# Tuning a minibinder against a HEAT repeat protein

The target is a HEAT repeat domain-containing protein from the FCB group of bacteria, or possibly one domain of it.

Target sequence: MLGRDELRTALRRNDHELIQSELKKHPALIRKIQRMLYDMDEEVRWGAARAFGYASLVFDEEKTRDLLRQLTWMINEESGNDCWFAPQAIGEIGRHKPELVKDFVGCLKEFRKYPDSKIQEGIDYALGILQEAGVNISDESG

Starting binder, 90 residues: SSLKEQYKQVAKEFKEELKNLNKELGEPMSDKEVDDLFDELEEPVLEGDGDEVEKIFVDTAAEQEKEPRVMGLLMKAMLTIFEMLDKAEE

Computed backbone of the complex, before any changes:
Amino acid sequence: MLGRDELRTALRRNDHELIQSELKKHPALIRKIQRMLYDMDEEVRWGAARAFGYASLVFDEEKTRDLLRQLTWMINEESGNDCWFAPQAIGEIGRHKPELVKDFVGCLKEFRKYPDSKIQEGIDYALGILQEAGVNISDESG
Amino acid sequence: SSLKEQYKQVAKEFKEELKNLNKELGEPMSDKEVDDLFDELEEPVLEGDGDEVEKIFVDTAAEQEKEPRVMGLLMKAMLTIFEMLDKAEE
Repeated sequence: MLGRDELRTALRRNDHELIQSELKKHPALIRKIQRMLYDMDEEVRWGAARAFGYASLVFDEEKTRDLLRQLTWMINEESGNDCWFAPQAIGEIGRHKPELVKDFVGCLKEFRKYPDSKIQEGIDYALGILQEAGVNISDESG
Repeated sequence: SSLKEQYKQVAKEFKEELKNLNKELGEPMSDKEVDDLFDELEEPVLEGDGDEVEKIFVDTAAEQEKEPRVMGLLMKAMLTIFEMLDKAEE
């Protein structure tokens, strides 16, 4: 399994082949990547978000849906530990699996109501990816 | 080996850290629930089996998903144990 410094380097480089290969060998690597959503370095946080997209290409639909649920729990974490890049990670999964992530549009819109500009920016990023992929994000009927 | 000894230290420290996290978050889980969770995690942690540790947290989260404070505790605890396992493996 990749060590911390090797992982941070791979995330910054966007080394998608290495990341996918390592996730296949060691599925628990996704938990190290999840921690990198909190990294002090913004390029590492973006790399981690993109790597969730790559994880959706390696993991089956059930595990990917579990990741999506967990990422939403990170946004609405009541202990004061807001994961500002969890929305971006959801969006990156949506880049590859828009049909899967469209089931989460409703909760993304609810989180957008939260008065935190960083969370709102991440939600807007994720919804933008889904809209570009052809997912209807403007339905207000629910 | 020295790695095996470090996993033993991780298990010991995480048991106390899980109790501390639960207390800090206003005790969303009972003492029994915290003890039961650690009892499931202990062997995989002692073996450095990150895949099984992850599975236990995911399964527990699925059982508790309607309790927002419990979900916050579980996600924070999972991030914590994986950080501790990473440090032990360095």

The target's site includes a basic helical patch (R31, K32, R35) beside Q34 and Y38, a helical stretch from K63 through W73 to N76, and loop residues E77, E78, S79 and N81.

Every structure and outcome here is computed by a model rather than measured. Each trial makes swaps in the working design, the best binder so far, and they carry forward only if the prediction improves. Residues belong to the binder unless marked as the target's.

## Trial 1

Problem: Is L79→M + F82→L + E83→R predicted to be better, worse or tied?

Solution: Worse. On helix 4, L79 rests against target Q34, R35 and Y38, F82 against target R31, and E83 against target R35. The variant cannot be placed reliably, perhaps partly because its new arginine faces another arginine.

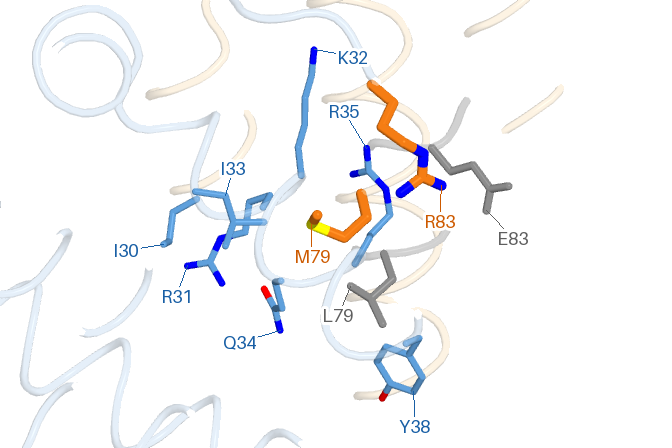
L79→M and E83→R overlaid on the earlier pose near target Q34, R35 and Y38, with old side chains gray, new ones orange and target residues blue. Dashes in these pictures mark polar contacts in a single prediction; the text counts only contacts that most of the models share.

## Trial 2

Problem: Is L79→E + F82→L + E83→M predicted to strengthen or weaken binding?

Solution: Predicted to weaken it, leaving the pose uncertain. An acid leaves position 83, beside target R35, and another replaces leucine against target Y38, where burying a charge may be costly.

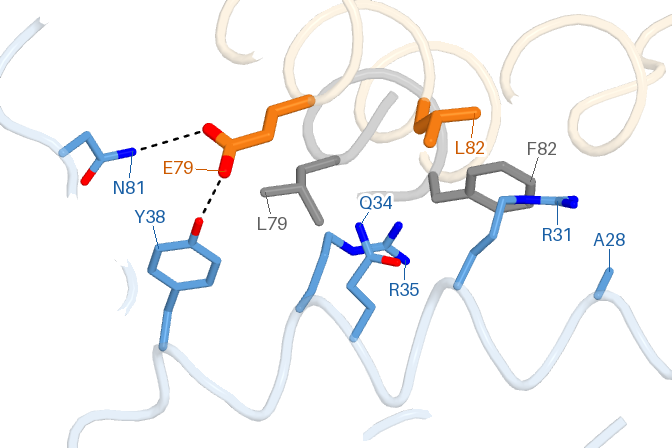
L79→E and F82→L near target R31, R35 and Y38.

## Trial 3

Problem: Should I prioritize R69→M + K76→I + L79→M?

Solution: No, predicted binding falls. R69 and K76 only graze the target's loop, whereas L79 sits firmly in the interface. With no dependable new pose, the contacts cannot assign blame.

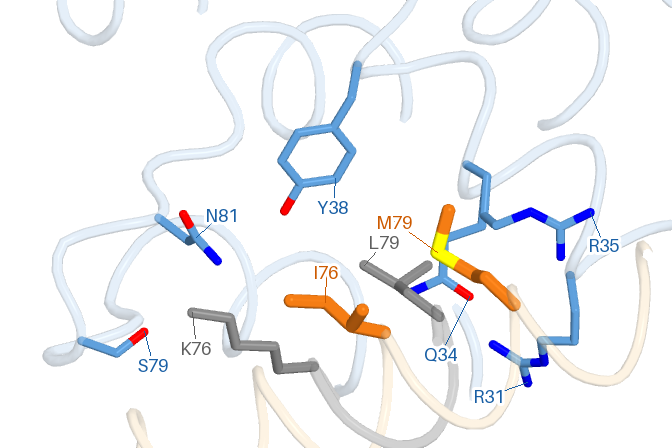
L79→M and K76→I overlaid on the earlier pose near target Y38, S79 and N81.

## Trial 4

Problem: Which way does predicted binding move with E54→Q + G72→M + L79→F?

Solution: Downward, with no clear pose. Neutral glutamine cannot keep the salt bridges from E54, on helix 3, to target R31 and K63. The other swaps add bulk near target E77 and Y38, which may also hurt.

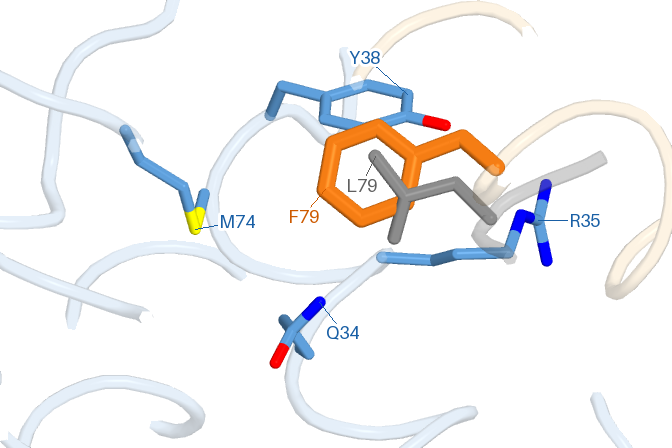
L79→F near target Q34, R35, Y38 and M74.

## Trial 5

Problem: Does the model rate L25→A + M71→E + E90→R better, worse or tied?

Solution: Worse, and its placement is doubtful. L25 touches target S79, M71 lies against target W73, and E90 skims target R4. Shortening the leucine and putting an acid against tryptophan could both cost packing.

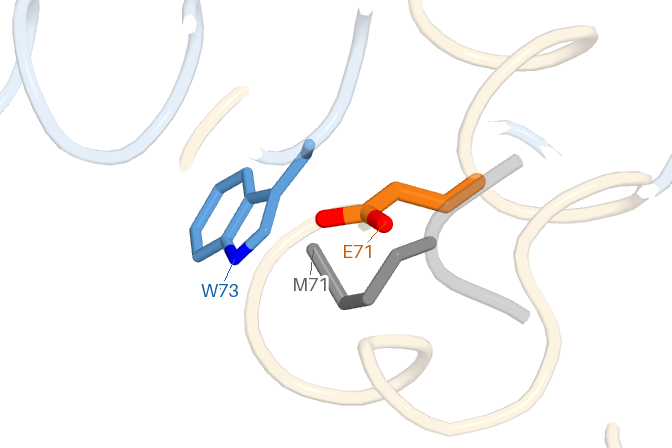
M71→E overlaid on the earlier pose beside target W73.

## Trial 6

Problem: Is L25→F + D86→R + E89→K expected to strengthen or weaken binding?

Solution: Expected to weaken it. D86 forms salt bridges with target K32 and R35, which arginine would probably repel. Position 25 also grows beside target S79, while E89 has no lasting contact to lose. No convincing pose emerges.

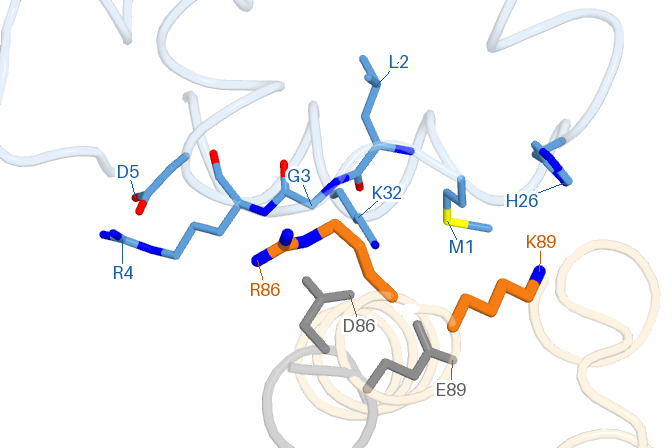
D86→R and E89→K overlaid on the earlier pose near target R4 and K32.

## Trial 7

Problem: Does D51→E + K76→Y + E83→K deserve priority?

Solution: No, modelled binding drops and the pose is unresolved. D51 and K76 touch the target only lightly, so one suspect is the charge reversal at 83, against target R35.

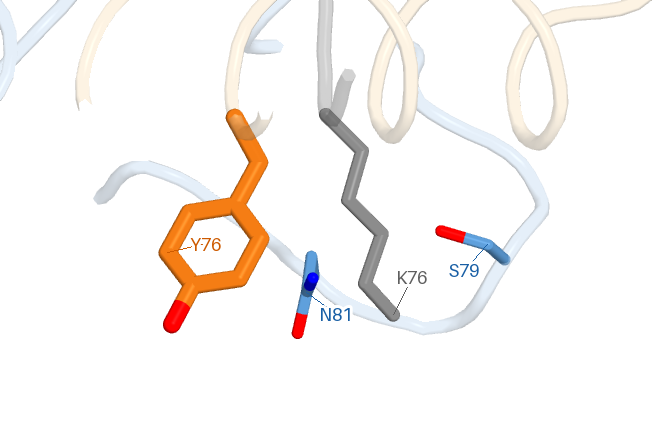
K76→Y overlaid on the earlier pose near target S79 and N81.

## Trial 8

Problem: Where does K66→G + F82→H send predicted binding?

Solution: Downward, without a trustworthy pose. K66 sits in a loop with no regular target partner, and F82 leans on target R31. Glycine may loosen the loop, but the two effects cannot be separated.

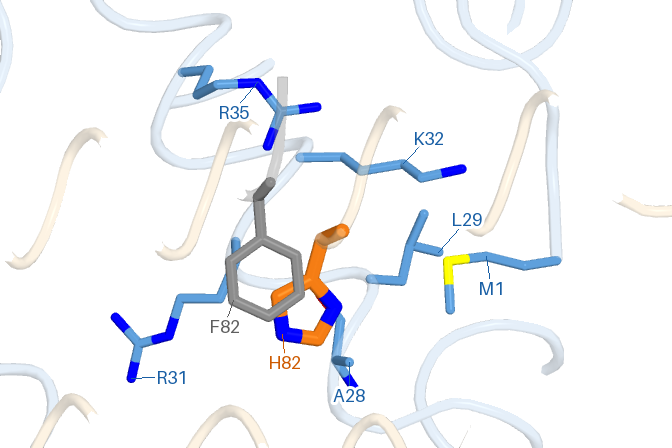
F82→H overlaid on the earlier pose near target R31, K32 and R35.

## Trial 9

Problem: Better, worse or tied: what is the prediction for E54→Y + P68→Y?

Solution: Worse, with no settled placement. Tyrosine removes the charge that pairs E54 with target R31 and K63. Replacing P68, next to target E78, may also disturb the start of helix 4.

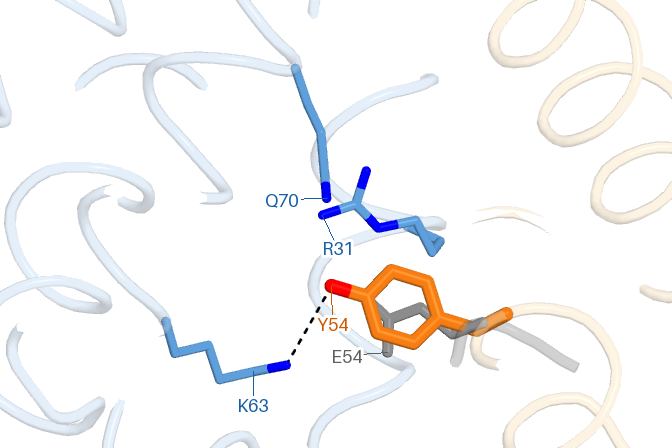
E54→Y near target R31, K63 and Q70.

## Trial 10

Problem: Does M75→H + L79→Y + E83→Q strengthen or weaken computed binding?

Solution: It weakens it, and the pose becomes unreliable. Nonpolar contacts with target W73 and Y38 give way to more polar rings, and the acid beside target R35 disappears. Any of these could contribute.

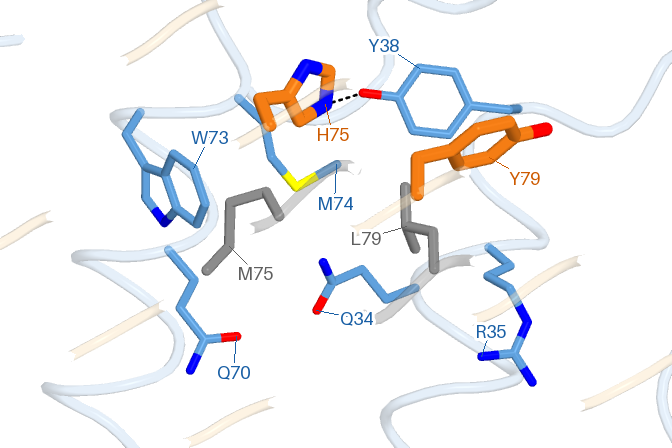
M75→H and L79→Y near target Y38, W73 and M74.

## Trial 11

Problem: Should D51→I + V58→S + L79→V be a priority to make?

Solution: No, predicted binding declines. Smaller side chains at 58 and 79 may leave gaps against target Q70 and Y38, and position 51, near target A28, loses its charge. The new pose is too uncertain to check.

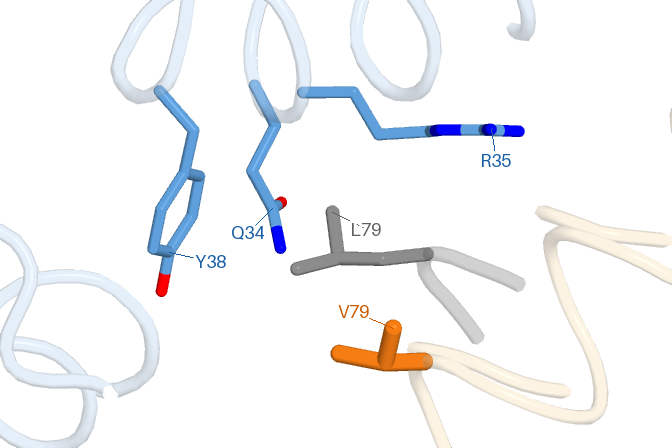
L79→V near target Q34, R35 and Y38.

## Trial 12

Problem: In which direction does F82→M + D86→L + E89→D move modelled binding?

Solution: Downward, with no firm placement. The ring against target R31 goes, as does the acid pairing with target K32 and R35. Both seem likelier causes than position 89, which lacks a consistent contact.

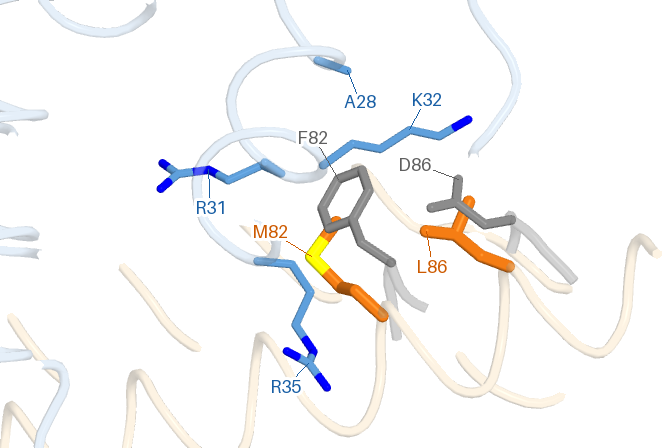
D86→L and F82→M near target R31, K32 and R35.

## Trial 13

Problem: Is F14→L + F82→H predicted to be better, worse or tied?

Solution: Far better, and both swaps join the working design. H82 keeps a ring against target R31, while position 14, on helix 1, has no stable target contact before or after. Elsewhere, P68 gains contact with target N76, and K76 with target E77.

The same histidine loses in trial 8, so its companion swap matters. L14 might subtly change how the binder's helices fit together.

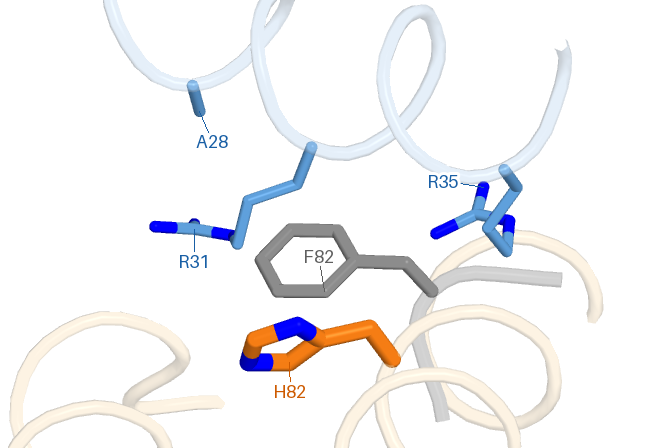
F82→H near target A28, R31 and R35.

## Trial 14

Problem: Is E54→V + L79→F predicted to strengthen or weaken binding?

Solution: Predicted to weaken it greatly, leaving no credible pose. Valine can make neither E54's salt bridges nor its hydrogen bond to target Q70. Phenylalanine may also crowd leucine's place beside target Y38.

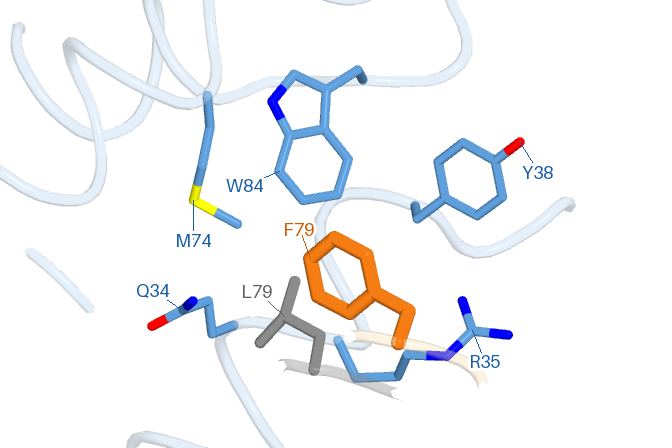
L79→F near target Q34, R35, Y38 and W84.

## Trial 15

Problem: Should I prioritize E54→K + P68→R + H82→T?

Solution: No, predicted binding falls sharply and the placement is unclear. Lysine probably repels target R31 and K63. The proline touching target N76 and the ring against target R31 are lost too.

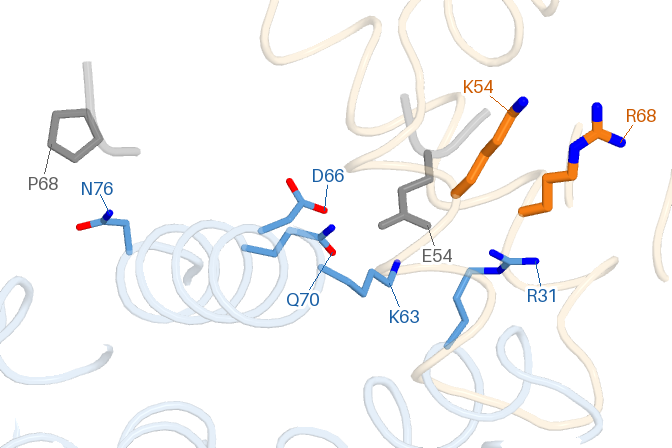
E54→K and P68→R overlaid on the earlier pose near target R31, K63 and N76.

## Trial 16

Problem: Which way does predicted binding move with E43→K + Q64→N + M71→Q?

Solution: Steeply upward, and all three swaps enter the working design. Q71 lies against target W73 as methionine did, offering similar length with a neutral, polar tip. Positions 43, on helix 2, and 64, in a loop, make no sustained target contact in either form. R69 gains packing against target E78, which may help, but no single swap can take the credit.

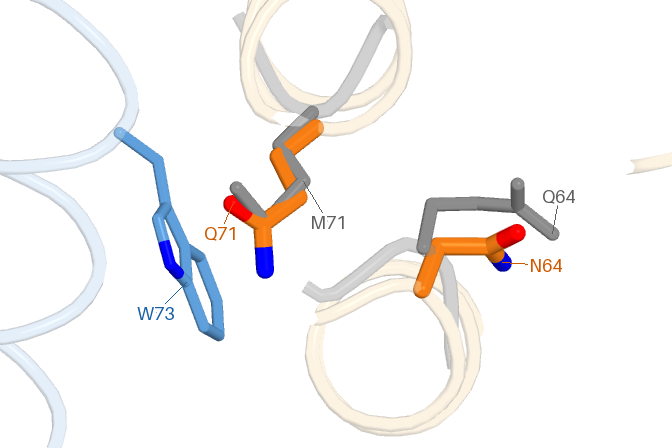
M71→Q and Q64→N, shown with target W73.

## Trial 17

Problem: Does the model rate A61→M + A62→E better, worse or tied?

Solution: Far worse. Both helix 3 positions still touch target W73, E62 adds a salt bridge to target R69, and L79 reaches target M74. E54 even escapes the like charge of target D66, but V58 loses contact with target Q70.

These contacts do not readily explain so large a drop. Larger side chains may keep the helix from seating closely around the tryptophan.

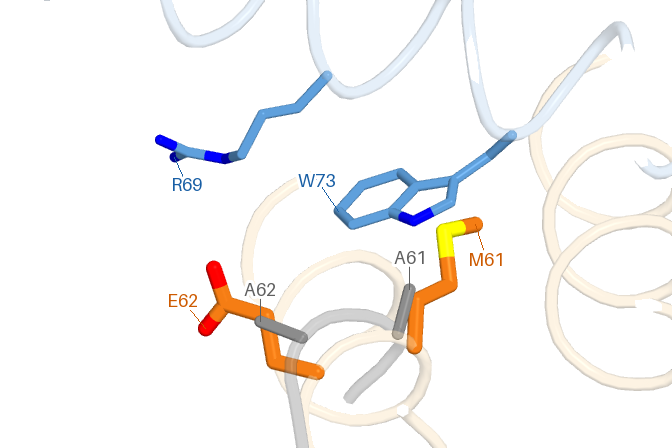
A61→M and A62→E near target R69 and W73.

## Trial 18

Problem: Is K43→E + Q71→V expected to strengthen or weaken binding?

Solution: Expected to weaken it. Position 43 returns to glutamate, still without a regular target partner, and V71 still meets target W73. Short, branched valine may suit the helix less well, or overall charge may matter; the contacts do not decide.

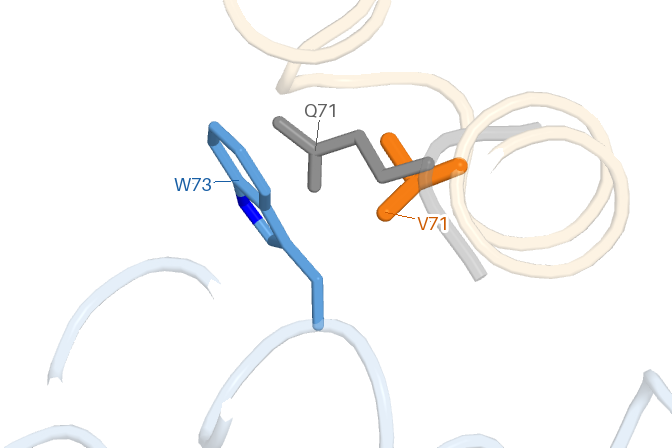
Q71→V beside target W73.

## What this target wants

The best design comes from trial 16 and carries F14→L + E43→K + Q64→N + M71→Q + F82→H. It is predicted to bind far better than the start, with a confidently modelled interface.

Final sequence: SSLKEQYKQVAKELKEELKNLNKELGEPMSDKEVDDLFDELEKPVLEGDGDEVEKIFVDTAAENEKEPRVQGLLMKAMLTIHEMLDKAEE

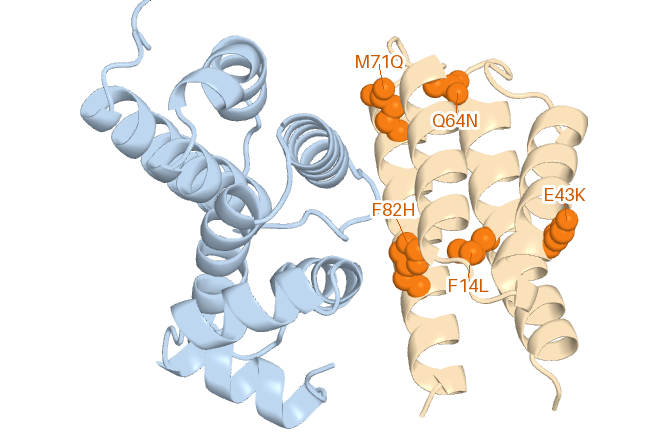
The final complex, with the target pale blue, the binder pale orange and side chains that differ from the start as orange spheres.

The predictions favor acids facing the target's basic residues: D51 pairs with target R31, E54 with target R31 and K63, and D86 with target R35, which E83 also touches. At the target's acidic loop the charges reverse, and R69 pairs with target E78.

Around target W73, they favor compact V58, A61 and A62, together with longer, uncharged Q71 and M75. Leucine at 79 suits target Q34, R35 and Y38, and a ring at 82 suits target R31, with histidine succeeding alongside L14. P68 and K76 extend the interface to target N76, E77 and N81.

Swaps always come in groups here, so these preferences are inferences. Still, the predictions argue against removing the acids at 54, 83 and 86, replacing L79, or enlarging 61 and 62 together. Both gains combine a similarly sized interface swap with changes outside the contact surface, so those outer positions deserve attention too.